Scientist: What surface of bacterial glutaredoxin-3 does this antibody Fv cover?

Target: MARDVTVYTTSTCPHCSHVKEFLSQKGVRFKEFNVADDERARDEMVRKTGRMAVPTIIVDGHVVVGFNRSELEKLLMQ

Starting design: VH: QVQLVQSGAEVAKPGTSVKLSCKASGYTINLYSIQWVKQRPGQGLEWIGTIYPLFNWTGYAQKFQGKATLTADKSSKTVYMHLSSLASEDSAVYYCAREGIEHDYGLDYWGQGTSVTVSS VL: DIVMTQSHLSMSTSLGDPVSITCKASQDIQKLLAWYQQKPGQSPRRLIYSASSRDIGVPDRFTGSGAGTDFTFTISSVQAEDLAVYYCQQTKRLPHTFGGGTKLEIK

Structure prediction before any mutation:
Amino acid sequence: MARDVTVYTTSTCPHCSHVKEFLSQKGVRFKEFNVADDERARDEMVRKTGRMAVPTIIVDGHVVVGFNRSELEKLLMQ
Amino acid sequence: QVQLVQSGAEVAKPGTSVKLSCKASGYTINLYSIQWVKQRPGQGLEWIGTIYPLFNWTGYAQKFQGKATLTADKSSKTVYMHLSSLASEDSAVYYCAREGIEHDYGLDYWGQGTSVTVSS
Amino acid sequence: DIVMTQSHLSMSTSLGDPVSITCKASQDIQKLLAWYQQKPGQSPRRLIYSASSRDIGVPDRFTGSGAGTDFTFTISSVQAEDLAVYYCQQTKRLPHTFGGGTKLEIK
């Protein structure tokens, strides 16, 4: 089954590019929302994750705030 | 050093309103939120709402919608909470606190609290 | 809203003994839980975040554990300065609800 991966970013967030590179290297497709420009993305992020923070990654409903490589690897291996 | 300094104690009559302040220093606004917590005498902590000053984004617990209104002045790094239609149950200490933006979720720095007494 | 339950309003212990305080969430909050200490007349202080990570300057005797819905906060050897009310808080969804608090008392 396809993974449901979403990434919340801003264009000036250095850790955000690291997360996207990591996911691309793992061959993981993802939707990206820029929360600086997108009011609906801000509302959705807080509703889904409980906070406004970047980078934030949601893997099949599981929230990872910040670039936590080990947690992302665990979630992506399941 | 991060500090949150709150305004002084308030005594108010029922049916009036009060505006509490919380001045932040020692950090850049960024995506940090300032959250507000109520504590009645001898009671537990009650989450009121949050504000993200960078985007002027606010969210409230259902119980406090219409009661509390959060605003921010980014230039002075001050967040305000307006409490309307004061009643005896609004007598409490009100804290502002900051939530971190990385792995350290929860309220990492707290203001000293502001006592509000509604004389009834 | 996610309901956080601390089943004991108070607990009595002797100095030097261990004590554990529990917190239960009404739905899965992963590890998005913090523990706070509030001494009389003071603001709360966060001791634990992410269920088990100690804040800077928090002594080793304070530990947190759990994930999902069942969480435990432990003081391995109670000191006099640990007499306080302890609160859990979930941070998975707004509102970031608190538990009702557990007061630690000396026998």

Colleague: It covers the loop from G50 to V54, the preceding helix and nearby V65. VH F55 and VH W57 lie against M52, while VH E99 forms a salt bridge with R51. Binder residues carry VH or VL, unlabelled ones are the target's, and numbering is sequential along each chain. All structures and effects come from computation, without experimental confirmation.

Scientist: Is VH H103G with VL K92R tolerated without loss of affinity?

Colleague: Yes, predicted affinity even improves, making this the current lead. VH 103 gives up a marginal contact with V65, and VL 92 trades a backbone hydrogen bond with G50 for one to the R47 backbone. The pose also shifts, so neither mutation can take the credit alone.

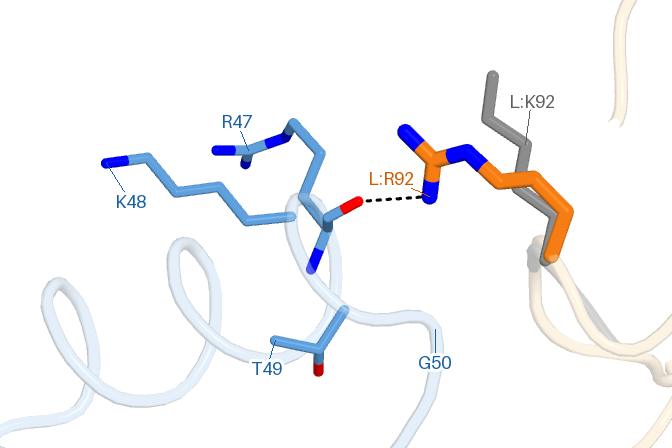
VL K92R near R47 and G50, with the old binder overlaid on the new pose: old side chain gray, new orange, target residues blue. Dashes in these pictures mark polar contacts in a single prediction; the description keeps to bonds found in a majority of the models.

Scientist: Does it bind better with VH L31G and VL H96L?

Colleague: Yes, better in the prediction, and both carry forward. VH 31 stops touching P14 and H15, while VL 96 exchanges a hydrogen bond to the G50 backbone for packing against R51. The pose moves again and VH I101 pairs backbones with V54, which may outweigh the losses.

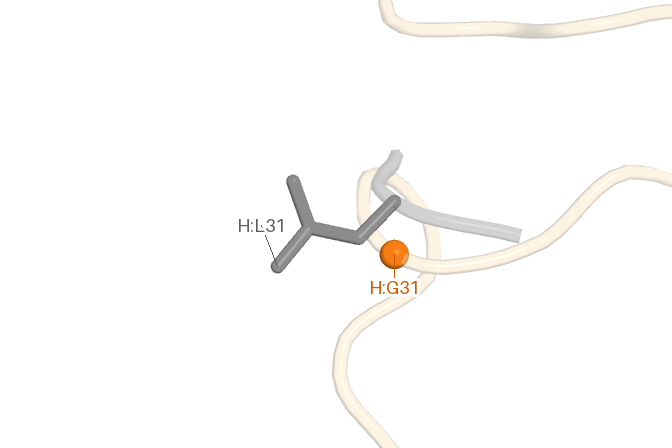
VH L31G, with the old binder overlaid on the new pose and no target residue close enough to draw.

Scientist: Evaluate VL R92G/L94I: better, worse or equivalent?

Colleague: A worse binder, as modelled. In the current lead, VL R92 bonds to the T49 backbone and rests on V63, whereas glycine only grazes the target. Isoleucine keeps leucine's contacts with G50 and R51, so the missing arginine is the likelier cause.

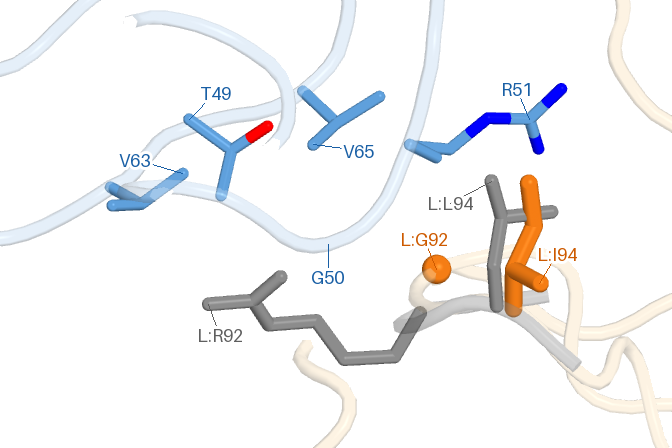
VL R92G/L94I beside T49, G50, R51 and V63.

Scientist: Suppose we swap in VH E102R and VL L96W. An upgrade?

Colleague: No, a large predicted downgrade. Arginine hydrogen-bonds to H15 but lacks the glutamate's packing on P14 and backbone pairing with V54. Tryptophan still meets R51, though its bulk may disturb the fit, as VL L32 leaves V65.

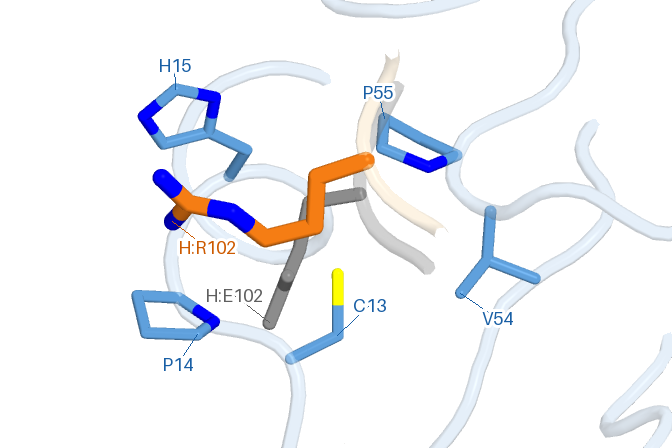
VH E102R near P14, H15 and V54.

Scientist: Pick the word for binding with VH Y105P and VL R92W: stronger or weaker?

Colleague: Much weaker, by prediction. Proline loses the tyrosine's packing and hydrogen bond at V65. Tryptophan covers V63 and V65 but drops the bond to T49, suggesting that extra nonpolar contact cannot cover these losses.

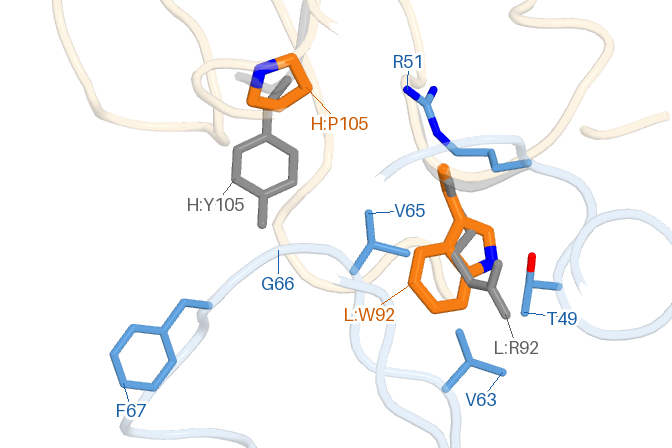
VH Y105P and VL R92W around T49, V63 and V65.

Scientist: Are VH Y52W and VL R92H tolerated?

Colleague: No, predicted affinity falls. Tryptophan still lies against M52 but, lacking tyrosine's hydroxyl, loses the hydrogen bonds to R51 and the M52 backbone. The shorter histidine gives up T49 and V63 and only brushes R51.

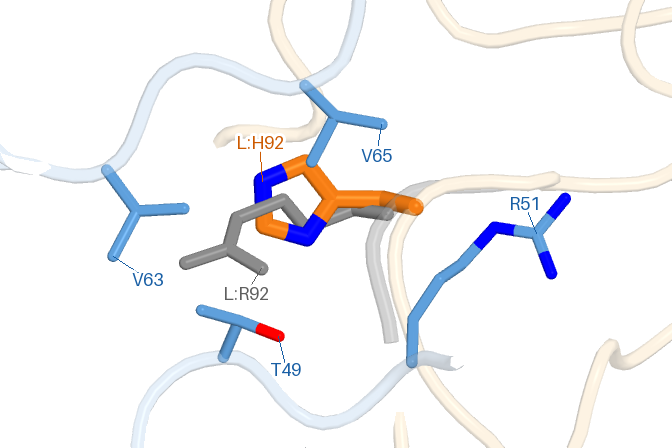
VL R92H near T49, R51 and V63.

Scientist: Does it bind better with VH F55Q and VL R92W?

Colleague: No, it is expected to bind far worse. Phenylalanine nestles among T10, V35, A36, R42 and M52, a largely nonpolar patch that polar glutamine hardly engages. Tryptophan again loses the T49 bond, and the pose shifts, so either mutation could be responsible.

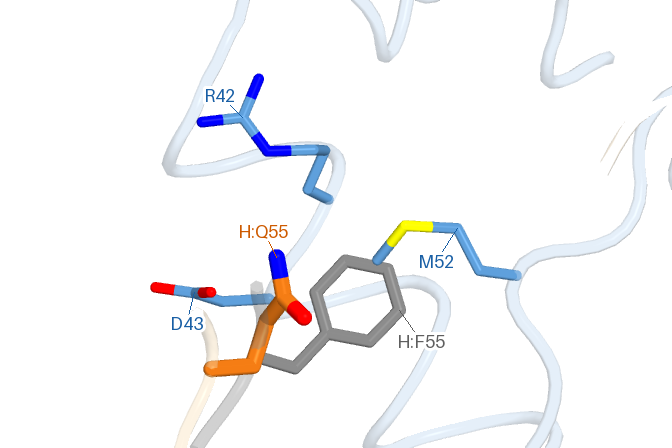
VH F55Q near R42, D43 and M52, with the old binder overlaid on the new pose.

Scientist: How would you rate VL L32D/T91S?

Colleague: A far worse binder in the prediction. Serine preserves the backbone bond to R51, but aspartate abandons leucine's contact with V65, plausibly because a charge suits that greasy surface poorly. Bonds from VL Q30 to V63 and VL R92 to T49 also disappear.

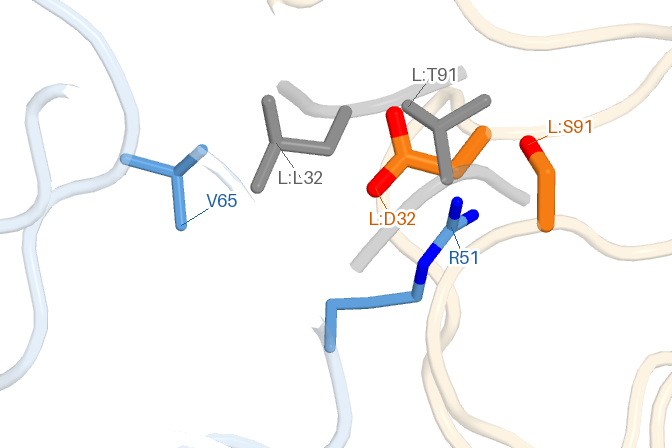
VL L32D/T91S beside R51 and V65.

Scientist: Would VH E102N with VL L94E be an upgrade?

Colleague: No, a steep computed downgrade. Both keep their backbone bonds, to V54 and G50 respectively. But asparagine loses the packing on P14 and H15, and glutamate loses leucine's on R51, suggesting that side-chain fit matters too.

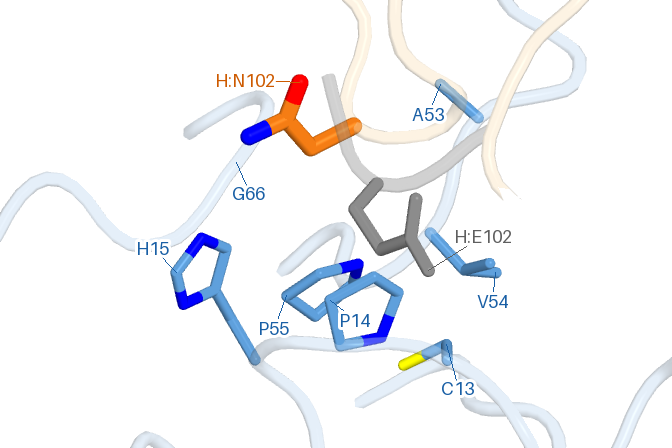
VH E102N near P14, H15 and V54.

Scientist: Stronger or weaker with VH Y52V and VL Q30W?

Colleague: Weaker, as modelled. Valine scarcely reaches M52 and makes neither of tyrosine's hydrogen bonds. Tryptophan exchanges glutamine's bond to the V63 backbone for contact with N68 and E71, which apparently does not compensate.

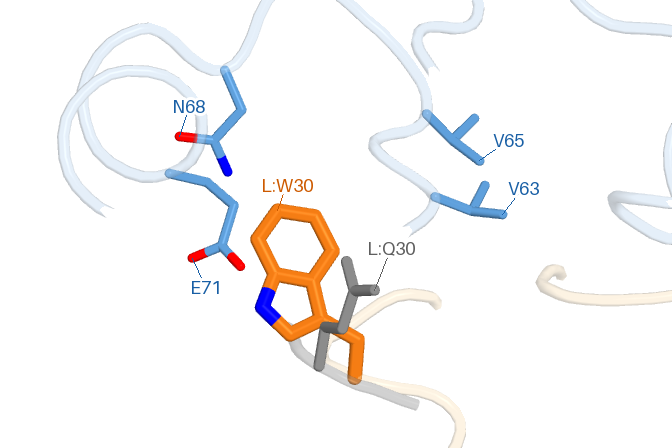
VL Q30W near V63, N68 and E71.

Scientist: Is VH I101L/D104P tolerated?

Colleague: Yes, and predicted affinity rises, so this becomes the current lead. Leucine keeps isoleucine's hold on V54 and adds M52. Proline settles against R51, A53 and V65, where aspartate had no lasting contact, and may stiffen the CDR-H3 loop. VH G103 now pairs backbones with V54, VH E102 bonds to the H15 backbone, and VH Y105 leaves the V65 side chain and bonds to H15.

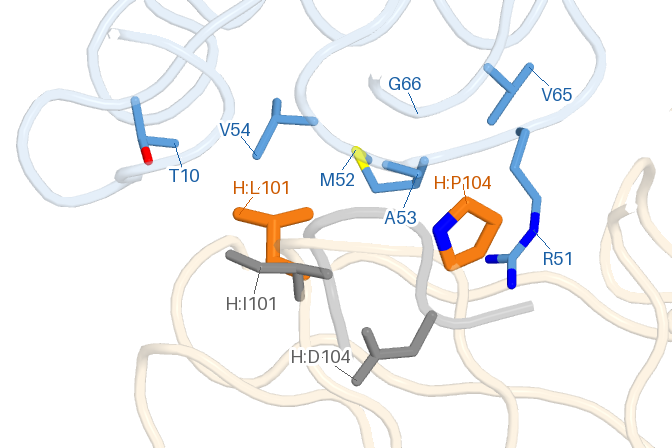
VH I101L/D104P against R51, M52, A53, V54 and V65.

Scientist: Does it bind better with VH G100S and VL D55A?

Colleague: No, predicted binding is about the same, and the current lead stays. Neither position touches the target consistently, before or after.

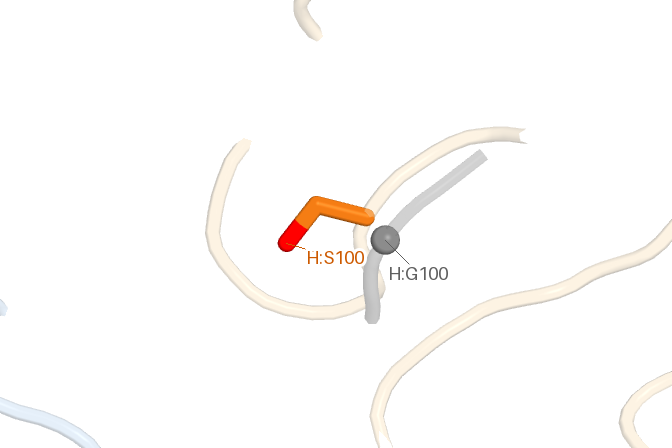
VH G100S, with no target residue close enough to draw.

Scientist: Evaluate VL K31N/D55A.

Colleague: Equivalent in the prediction, so it is not kept. Asparagine just brushes N68, where lysine had no stable contact, and VL 55 stays off the interface.

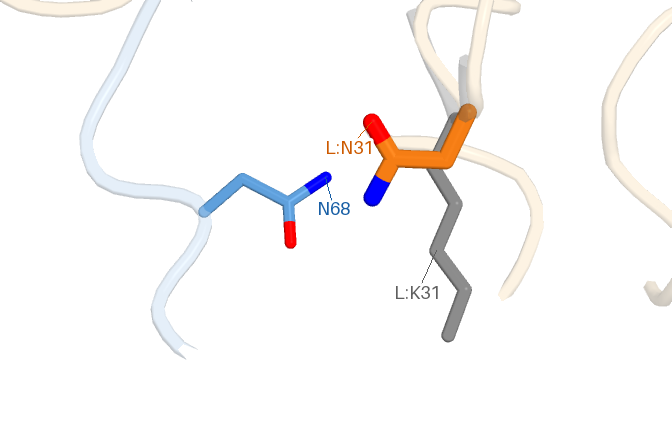
VL K31N near N68.

Scientist: Suppose we put in VH P104F/Y105L. An upgrade?

Colleague: No, a predicted downgrade. Phenylalanine touches the same three residues as proline, but leucine cannot make tyrosine's hydrogen bond to H15. VH E102 loses H15 too, so that end of the interface seems to loosen.

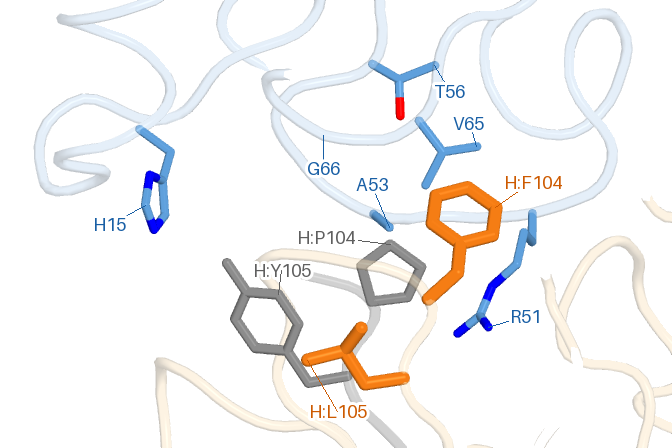
VH P104F/Y105L around H15, R51, A53 and V65.

Scientist: Stronger or weaker with VL T91V/L96W?

Colleague: Far weaker, as computed. Both keep their R51 contacts, while VH Y105 loses H15 and VL R92 loses V65. The contacts don't fully explain so large a drop, though both candidates with VL W96 fare badly, hinting at crowding.

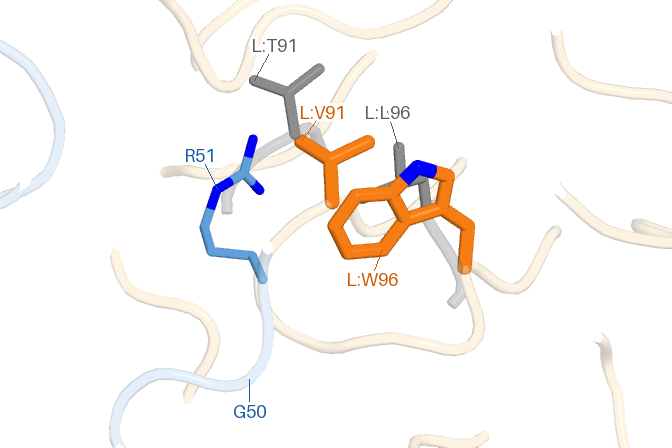
VL T91V/L96W beside G50 and R51.

Scientist: Are VH E99W and VL R92N tolerated?

Colleague: No, predicted affinity drops sharply. Tryptophan removes the salt bridge with R51 and finds no replacement. Asparagine bonds to R51 instead of reaching T49 and V65, and VL T91 loses its own R51 bond. Leaving that positive charge without its acidic partner is probably costly.

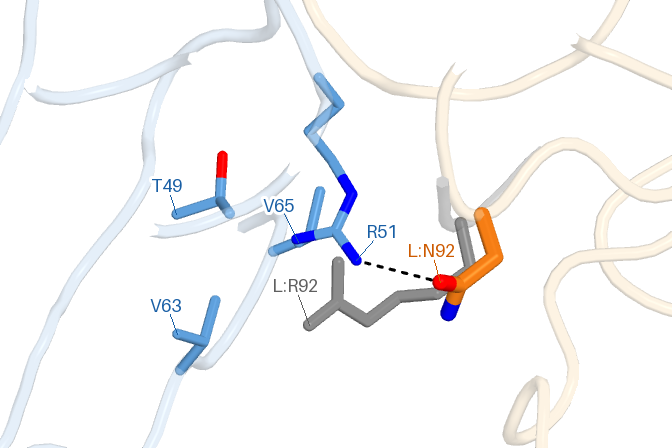
VL R92N near T49, R51 and V65.

Scientist: Does it bind better with VH G103T/P104M?

Colleague: No, worse in the prediction. Threonine loses glycine's backbone pairing with V54, and methionine keeps R51 and V65 but not A53. Both hydrogen bonds to H15 go as well. Glycine and proline may favor a loop shape that these replacements do not.

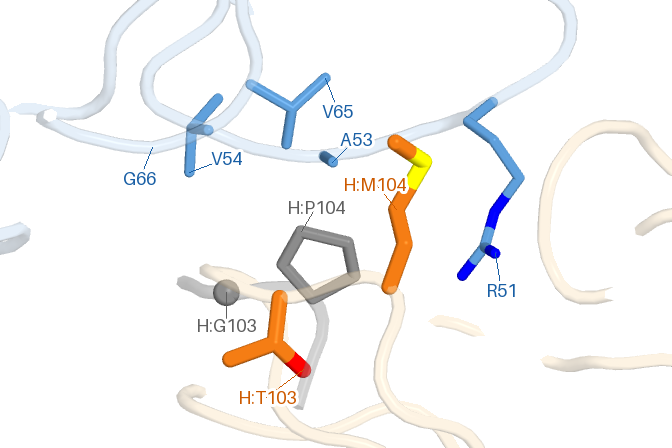
VH G103T/P104M near R51, A53, V54 and V65.

Scientist: Which design is best overall?

Colleague: The one carrying VH L31G/I101L/H103G/D104P and VL K92R/H96L. It is predicted to bind far better than the starting design, with a confidently modelled interface.

Final design: VH: QVQLVQSGAEVAKPGTSVKLSCKASGYTINGYSIQWVKQRPGQGLEWIGTIYPLFNWTGYAQKFQGKATLTADKSSKTVYMHLSSLASEDSAVYYCAREGLEGPYGLDYWGQGTSVTVSS VL: DIVMTQSHLSMSTSLGDPVSITCKASQDIQKLLAWYQQKPGQSPRRLIYSASSRDIGVPDRFTGSGAGTDFTFTISSVQAEDLAVYYCQQTRRLPLTFGGGTKLEIK

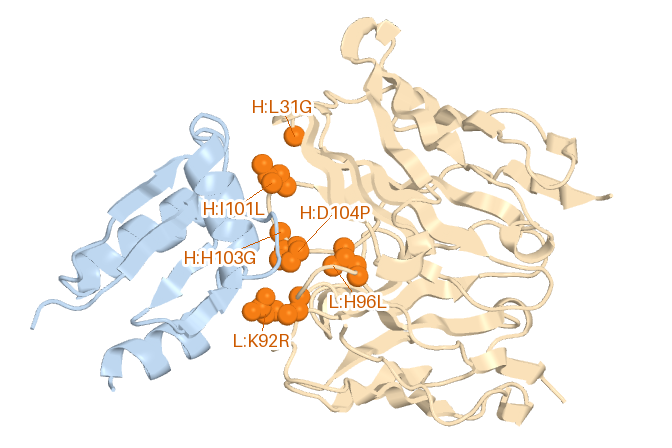
The whole final complex, with the target pale blue, the binder pale orange and side chains that differ from the start as orange spheres.

Scientist: So what does this target want from a binder?

Colleague: The predictions favor a close fit along the loop from G50 to V54, although paired mutations leave individual contributions uncertain. Around R51, they favor acidic VH E99 and medium-sized nonpolar side chains at VL 94 and VL 96. Around M52, they favor aromatic rings at VH 55 and VH 57, with tyrosine at VH 52 bonding to the backbone.

In CDR-H3, the preferred arrangement has VH L101 and VH G103 pairing with V54, VH P104 against R51, A53 and V65, and VH E102 and VH Y105 holding H15. On the light chain, VL L32 covers V65, while VL Q30 and VL R92 bond to the backbone at V63 and T49.

The predictions argue against replacing VL R92, putting tryptophan at VL 96, breaking the salt bridge, or swapping nonpolar contacts for polar ones. The mutations tried at VH 100, VL 31 and VL 55 make little predicted difference.